Recognition of a MoaD/ThiS family protein by an antibody Fv

An arginine projects from a short helix of the target, a MoaD/ThiS family protein from Chloroflexota. Nearby lie a hydrophobic patch of proline and leucine side chains and a polar loop rich in hydrogen-bonding groups. All structures and binding outcomes described here were predicted by computation, and none came from an experiment.

Target sequence: MATVRIPSPLRRYTNGQSKVESSGASVNEIIESLEAQYPGVKARLCDDSGQIKRYVNVFVNDEEIRTLQGGDTPVGDKDEVSIIPAMAGGQS

Starting antibody Fv: VH: EVQLVQSGAEVKKPGASVKVSCKASGYTFTKFAMHWVRQAPGQGLEWIGYISPKEGEATYARKFQGRVTMTADTSTSTVYMELSSLRSEDTAVYYCARTLNIPEVGFAYWGQGTLVTVSS VL: DVQVTQSPSSLSASVGDRVTITCRSSQSKGWLSDDNDLSWYLHKPGKAPQLLIYEASKRESGVPDRFSGSGSGTDFTLTISSLQPEDFATYYCQQDYDDIYTFGQGTKVEIK

Structure prediction before any mutation:
């Protein structure tokens, strides 16, 4: 299972956890598995068509997936998937 | 039924530290974050932060950064909040609290409160 | 950080009165643009706070129908349609914004 880093605005969906484990061979499958574990999280990451929202950046390890295969980007068991807001409001 | 049981009242001098415990029962301890909220005499409710018991990570309100440490012991289903460098304005009742459900909405479950008195 | 301001800070009322308390947040949307996570609590001295309303308008189990919440964006209202003797207390709103939880300063409802 891959490790997924959860940004602050989503932690209310993941029991306050900043890291969770998720299964899947691609970023899209990782998001589906997250939704199965934490209902409501996919609606915050994806639009109605299932595409990742423009203001959500997803990294596999250190590479942003839009420079790769997008939602079809392969994910291995030891990979780290990071979800990072591109235009998030206030931070501390 | 969900129950949160806190440690007893504390009297401390300025500059000391206090560690308050909150023992949870009636639910899967690692499934929910545990929050801390305080109320000083004549003041409103003030959120301090929370800890995720599963990973042991905490998030603190800016006001308490550097003075508060939260820990969790999953073997006893107990959360601890330690506040250091105590001042008289830290005199308050300290509550642990858990949200109603996932996603986290509203604090539905509260401990009985722990009075911490800071006086010389 | 989000600032949350309640109005009024105190009020006097009689049993049977309609009471309205307002809560204003400095922020209306989180990073995901659709959050209206605002809660209302009742607090009496010597007791833990009691959740009344969550998600702006949803009443917690066991809370009487006379309590209702409304509002969205930056402006929220708690209404008590007919004040009862047990309702004399201090009321707090609380917003969750980007994993930071902020309480209003409180509204004390006193017997006239």
């Amino acid at each position: 299972m891959a490790t997924v880093r959860i940004p602050s605005p989503l932690r209310r969906y993941t029991n306050g956890q900043s890291k969770v484990e998720s299964s899947g061979a691609s970023v899209n499958e990782i998001i589906e598995s997250l939704e199965a574990q934490y209902p409501g999280v996919k609606a915050r990451l994806c639009d109605d068509s299932g595409q990742i929202k423009r203001y959500v950046n997803v990294f596999v390890n250190d590479e942003e997936i839009r420079t790769l295969q997008g939602g079809d980007t392969p994910v291995g068991d030891k990979d780290e998937v990071s979800i990072i807001p591109a235009m998030a409001g206030g931070q501390s | 039924e969900v129950q949160l049981v806190q440690s007893g009242a504390e009297v401390k001098k300025p500059g000391a530290s206090v560690k308050v415990s909150c023992k949870a029962s009636g639910y899967t301890f690692t499934k929910f974050a545990m929050h801390w909220v305080r109320q000083a005499p004549g003041q409103g409710l003030e959120w301090i932060g929370y800890i995720s018991p599963k990973e042991g990570e905490a998030t603190y309100a800016r006001k308490f950064q550097g003075r508060v440490t939260m820990t969790a012991d999953t073997s006893t289903s107990t959360v601890y909040m330690e506040l250091s460098s105590l001042r008289s304005e830290d005199t308050a009742v300290y509550y642990c609290a858990r949200t109603l459900n996932i996603p986290e909405v509203g604090f539905a479950y509260w401990g009985q409160g722990t009075l911490v008195t800071v006086s010389s | 950080d989000v600032q949350v301001t309640q109005s009024p800070s105190s009020l006097s009322a009689s049993v049977g009165d309609r009471v309205t308390i307002t809560c204003r947040s400095s922020q209306s949307k989180g990073w995901l643009s659709d959050d209206n996570d605002l809660s209302w609590y009742l607090h009496k001295p010597g007791k833990a706070p009691q959740l009344l309303i969550y998600e702006a308008s949803k009443r917690e189990s066991g809370v009487p129908d006379r309590f209702s919440g409304s509002g969205s964006g930056t402006d929220f209202t708690l209404t008590i349609s007919s004040l009862q003797p047990e309702d004399f207390a201090t009321y707090y709103c609380q917003q969750d914004y980007d994993d930071i939880y902020t309480f209003g300063q409180g509204t004390k409802v006193e017997i006239k």

Numbering runs sequentially along each chain. Antibody residues are marked heavy or light, and all others belong to the target.

In the starting model, the helix's Arg12 formed salt bridges with light Asp37 and Asp96. Light Trp31 and Leu32 covered the hydrophobic patch, heavy Pro103 rested against Arg12 and Tyr13, and CDR-H2 followed the loop around Gly16.

The first step, heavy E55S + light W31L, gave a predicted gain. Heavy Glu55 in CDR-H2 had lain against Gln17 and hydrogen-bonded to Ser18 and Lys19, whereas serine only grazed Gln17. In CDR-L1, leucine exchanged tryptophan's contacts with Pro9, Val56 and Pro85 for one with Tyr55. Heavy Ser52 and Glu57 gained hydrogen bonds to the target backbone, so the smaller residues may have let their neighbours settle. This design became the running best.

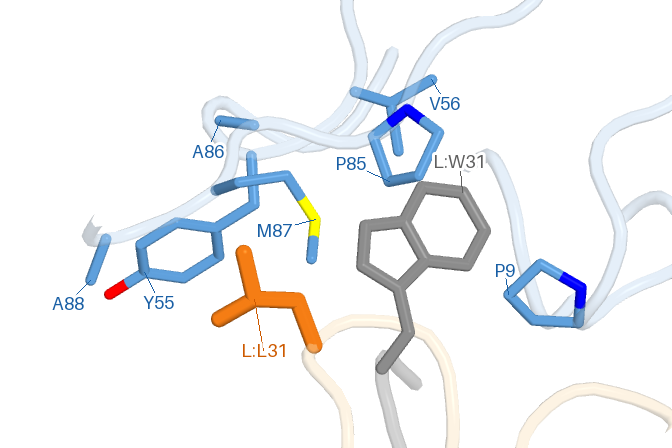
Light W31L near target Pro9, Tyr55, Val56 and Pro85, with the old side chain gray, the new one orange and target residues blue. Only one of the repeated predictions is pictured each time, with dashes for its possible hydrogen bonds; the description keeps to bonds found in a majority of the models.

Heavy Y50L + light D35Y made the modelled interaction much weaker. Leucine in CDR-H2 scarcely reached Gly16, which heavy Tyr50 had covered. Light Asp35 in CDR-L1, by now paired with Arg12, gave up that salt bridge for a tyrosine contact with Arg44, and heavy Glu104 also lost its hold on Arg12. Either swap could have been responsible.

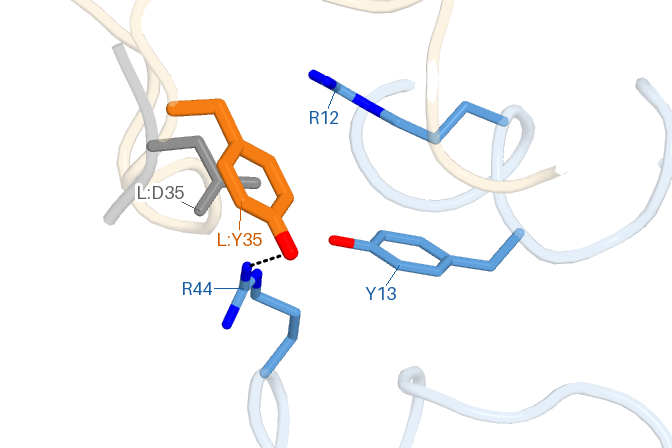
Light D35Y beside target Arg12, Tyr13 and Arg44.

Heavy P103E + light L31Y was predicted to impair binding severely. The swaps removed the CDR-H3 proline that met Arg12 and Tyr13 and the leucine that met Tyr55. The variant could not be placed reliably on the target, leaving its contacts unknown.

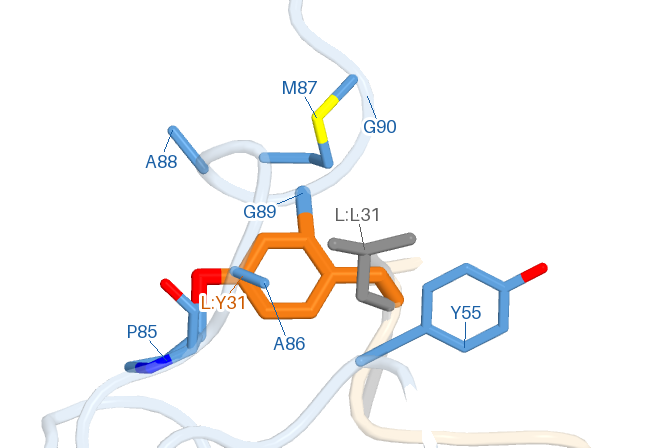
Light L31Y with target Tyr55, Pro85 and Ala86.

With heavy S52R + light D98I came another large predicted loss. Heavy Ser52 had hydrogen-bonded to the Asn15 backbone and touched Gly16, while light Asp98 in CDR-L3 lay against Pro9. Arginine may have been too bulky for the serine's place, but no dependable model of the complex emerged.

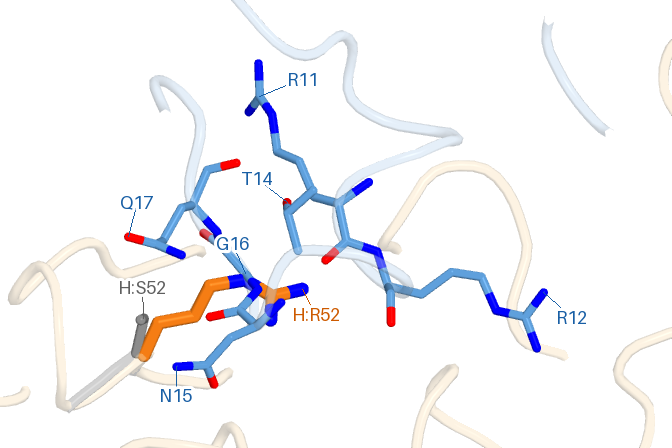
Heavy S52R, with the variant laid onto the earlier pose, near target Asn15, Gly16 and Gln17.

Heavy T30N + light L32D was expected to reduce affinity. The asparagine in CDR-H1 gained a hydrogen bond from its backbone to Asn15. Light Leu32 had nestled among Pro9, Leu10 and Pro85, whereas aspartate paired with Arg44 and Lys53. The new salt bridges probably did not repay the loss of hydrophobic burial.

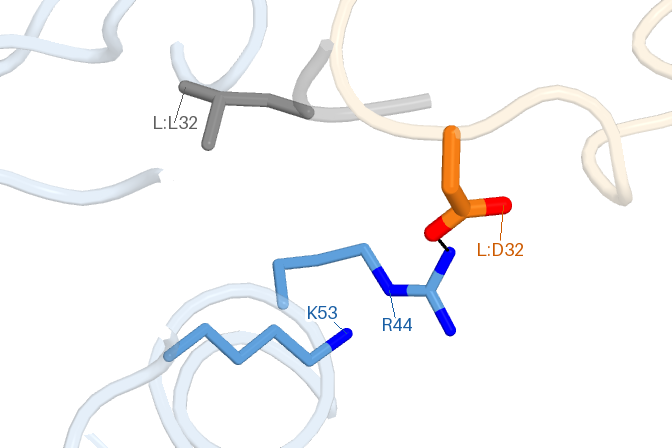
Light L32D, with the old binder laid onto the new pose, beside target Arg44 and Lys53.

For heavy E104G + light L32G, the predicted loss was large. Heavy Glu104 in CDR-H3 had held Arg12 through backbone hydrogen bonds and packing, but glycine hardly met it. Light Gly32 made a backbone hydrogen bond to Tyr13 and had no side chain to fill the hydrophobic patch. The glycines may also have loosened both loops.

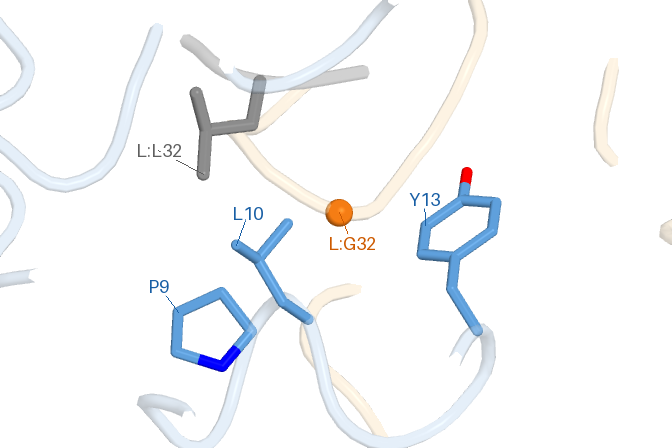
Light L32G, with the old binder laid onto the new pose, near target Pro9, Leu10 and Tyr13.

Heavy E104G + light L32F weakened the modelled interaction. Phenylalanine kept leucine's partners and added Pro7, Arg44 and Val56, but the antibody shifted and heavy Pro103 left Arg12. Heavy Gly104 retained a backbone hydrogen bond to that arginine. Since the preceding step shared the heavy swap, this milder loss suggested that light position 32 preferred a hydrophobic side chain to none.

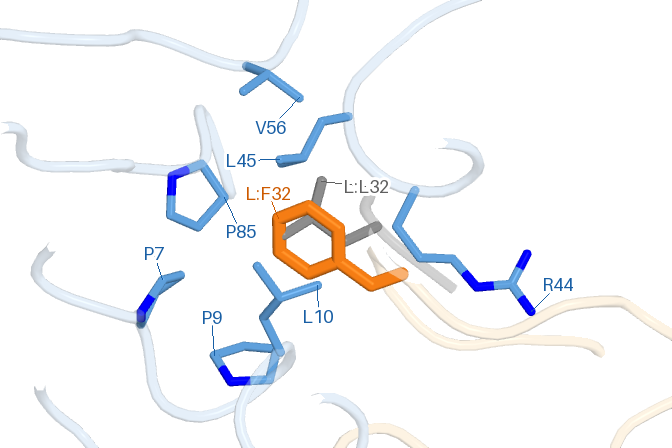
Light L32F among target Pro7, Pro9, Leu10, Arg44, Val56 and Pro85.

Heavy K54Y + light D98N was expected to reduce affinity sharply. Tyrosine in CDR-H2 preserved lysine's contact with Gln17. Asparagine only brushed Ser8 and Pro9, where aspartate had sat firmly against the proline, and heavy Pro103 again lost Arg12. Removing two charges may have mattered, although the swaps' separate effects were unresolved.

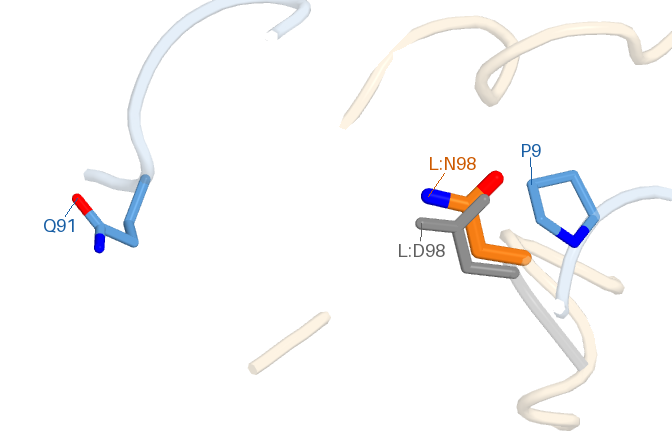
Light D98N with target Pro9 and Gln91.

A predicted loss followed heavy S55D + light D99S. The new aspartate met Gln17 and hydrogen-bonded to the Ser18 backbone, while heavy Glu57 lost its own bond there. In CDR-L3, serine replaced packing against Ser8 with hydrogen bonds to the backbones of Ser8 and Arg12. These contacts did not readily explain the result.

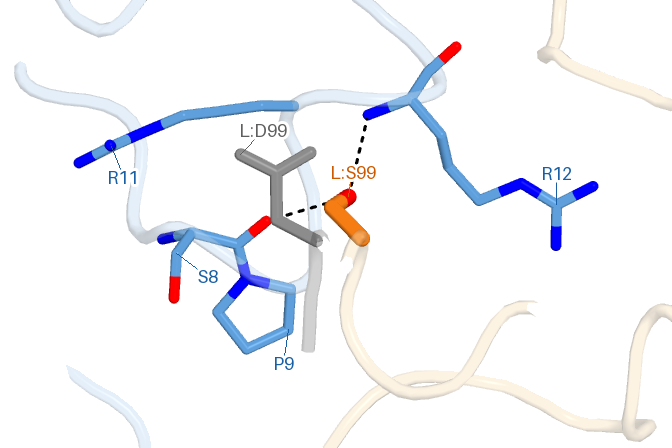
Light D99S near target Ser8, Arg11 and Arg12.

Heavy Y50N + light D99R left the modelled interaction far weaker. Asparagine found no lasting partner, and Gly16 lost its packing with both the tyrosine ring and heavy Ser52. The new arginine lay against Ser8 and Arg11, where like charges may have repelled each other.

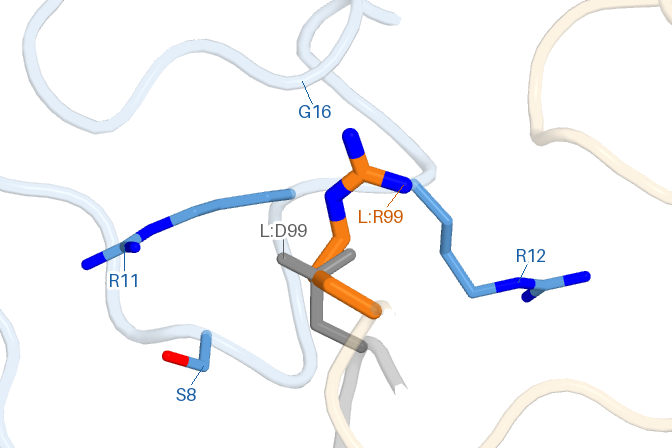
Light D99R beside target Ser8, Arg11 and Arg12.

Light G30Y + light L31W left predicted binding essentially unchanged. Neither glycine nor tyrosine at light position 30 engaged the target steadily, and the restored tryptophan met Pro85 instead of Tyr55. Light position 31 thus seemed to tolerate either hydrophobic residue. The running best remained the design from the first step.

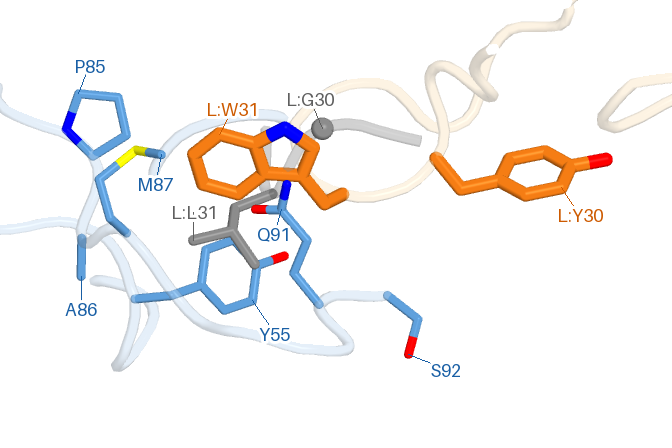
Light G30Y + light L31W near target Tyr55, Pro85 and Ala86.

Heavy S52T + light L31W was predicted to impair binding. Threonine added a hydrogen bond to the Gly16 backbone and a contact with Gln17, and tryptophan spread across Pro9, Tyr55, Val56 and Pro85. Heavy Glu104, however, lost its hydrogen bonds and packing with Arg12, which may have outweighed those additions.

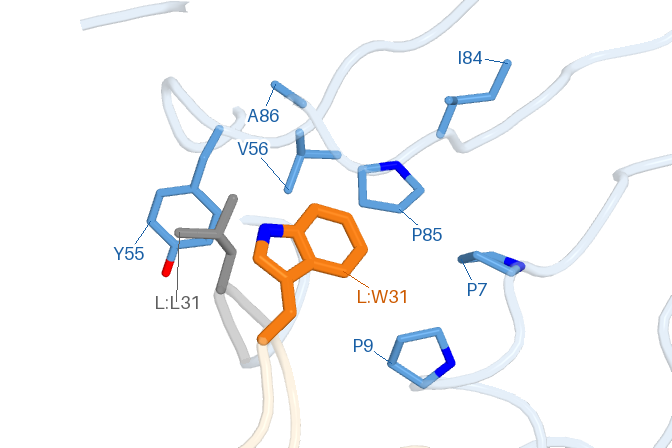
Light L31W among target Pro9, Tyr55, Val56 and Pro85.

Heavy A33P, made alone, was expected to enhance affinity. Alanine in CDR-H1 had only skimmed Asn15, whereas the proline ring rested against it. A closer fit, perhaps helped by a stiffer backbone, apparently more than compensated for the contacts lost between heavy Ser52 and Gly16 and between heavy Lys54 and Gln17. The swap joined the running best.

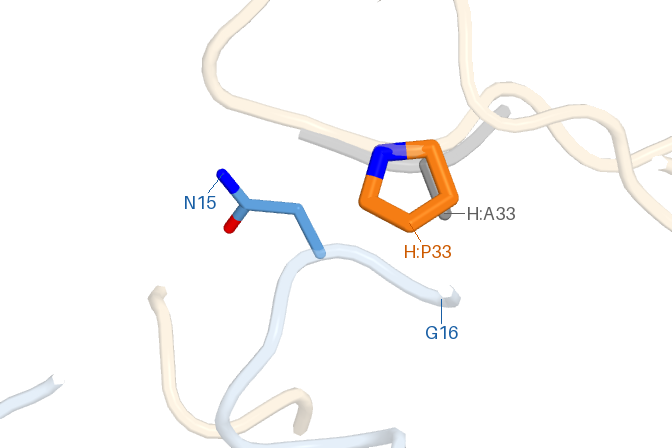
Heavy A33P beside target Asn15 and Gly16.

Heavy P103D produced a large predicted loss. Aspartate kept proline's contact with Tyr13 but lost Arg12, despite their opposite charges. A new hydrogen bond from heavy Lys54 to Tyr38 did not offset the change. Proline's shape and rigidity seemed to count for more here than charge.

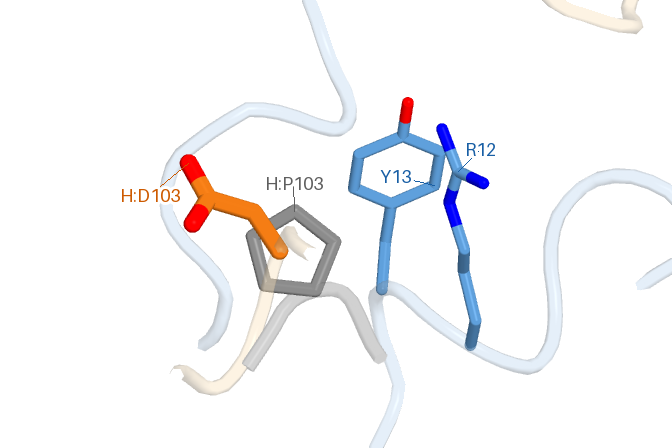
Heavy P103D beside target Arg12 and Tyr13.

The modelled interaction became much weaker with heavy P33E + light D98L. A charged residue replaced the proline against Asn15, and a hydrophobic one replaced the aspartate against Pro9. The resulting arrangement was too uncertain to interpret.

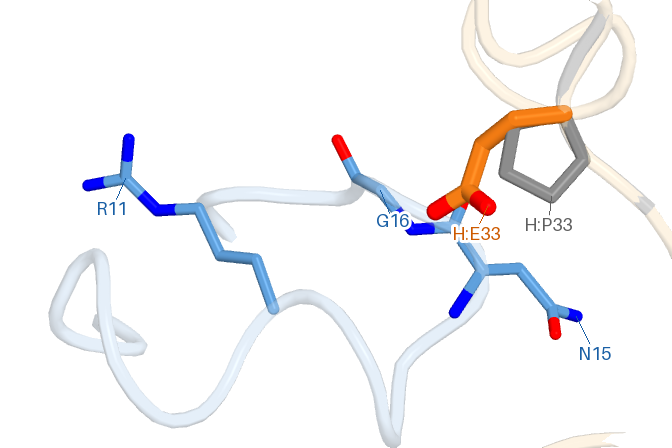
Heavy P33E, with the variant laid onto the earlier pose, near target Arg11, Asn15 and Gly16.

Heavy P103Y was expected to reduce affinity greatly. Tyrosine reached Pro39 and abandoned both Arg12 and Tyr13, suggesting that its larger ring could not use the space that suited proline.

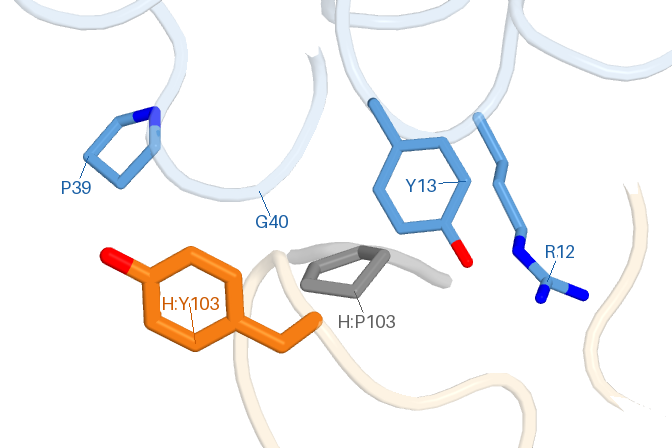
Heavy P103Y with target Arg12, Tyr13 and Pro39.

Heavy P103Q + light D99A was predicted to impair binding markedly. Glutamine, like aspartate before it, retained Tyr13 but not Arg12. Light Asp99 had by now been touching both Ser8 and Arg11, and alanine reached only Ser8. Removal of the proline was a plausible cause, though this step did not isolate it.

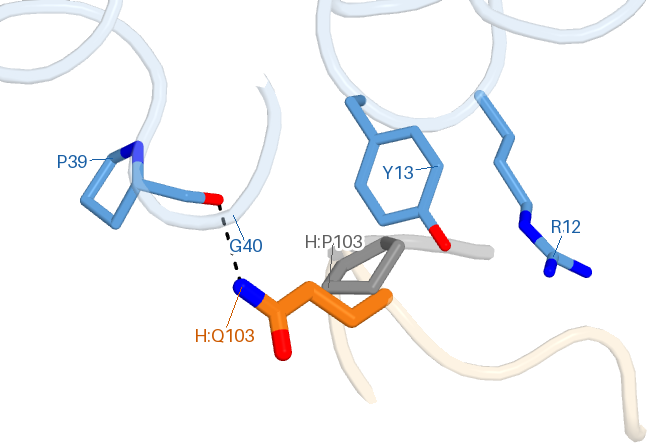
Heavy P103Q near target Arg12, Tyr13 and Pro39.

Heavy Y50H + light D96L was predicted to improve binding. Histidine kept a flat ring against Gly16, while leucine in CDR-L3 replaced a salt bridge to Arg12 with packing. That exchange may have been affordable because light Asp37 still balanced the arginine's charge. Heavy Ser52 also gained packing and a hydrogen bond with Asn15, and heavy Lys54 bonded to Tyr38. Both swaps were kept, and neither could be credited alone.

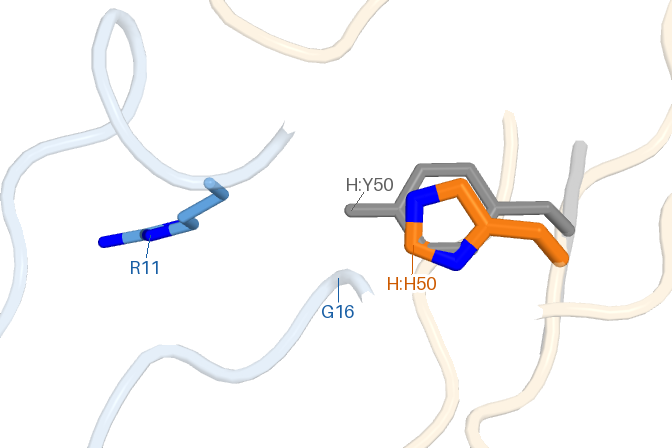
Heavy Y50H beside target Arg11 and Gly16.

That design was the best overall. It combined heavy A33P + Y50H + E55S with light W31L + D96L, had a confidently modelled interface, and showed a large predicted gain over the start.

Final sequences: VH: EVQLVQSGAEVKKPGASVKVSCKASGYTFTKFPMHWVRQAPGQGLEWIGHISPKSGEATYARKFQGRVTMTADTSTSTVYMELSSLRSEDTAVYYCARTLNIPEVGFAYWGQGTLVTVSS VL: DVQVTQSPSSLSASVGDRVTITCRSSQSKGLLSDDNDLSWYLHKPGKAPQLLIYEASKRESGVPDRFSGSGSGTDFTLTISSLQPEDFATYYCQQLYDDIYTFGQGTKVEIK

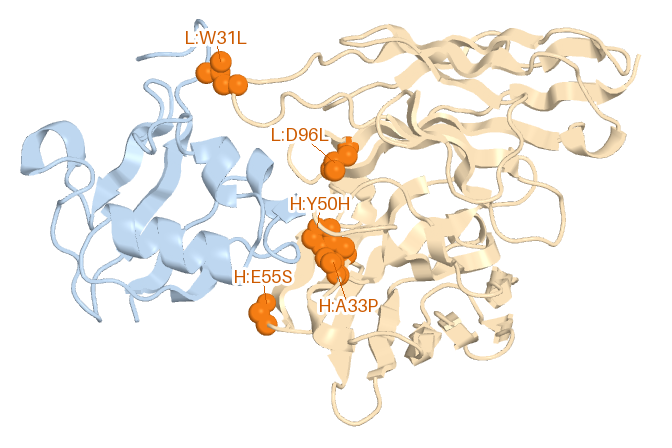
The whole final complex, with the target pale blue, the binder pale orange and side chains that differ from the start as orange spheres.

Taken together, the predictions favored a binder that enclosed Arg12 in several ways: a carboxylate from light Asp37, nonpolar packing from light Leu96 and heavy Pro103, and backbone hydrogen bonds from heavy Glu104. The clearest evidence, from single swaps, supported proline at heavy 103 against the helix and at heavy 33 against Asn15.

The remaining preferences were inferred from paired swaps. The hydrophobic patch suited leucine at light 32, with more latitude at light 31. The polar loop suited an aromatic ring at heavy 50 over Gly16 and small serines at heavy 52 and 55. Aspartates at light 98 and 99, beside Ser8, Pro9 and Arg11, were never replaced without a predicted loss. The changes to avoid were removing either heavy-chain proline, putting glycine or an acidic residue at light 32, placing a positive charge beside Arg11, and adding contacts elsewhere at the expense of the hold on Arg12.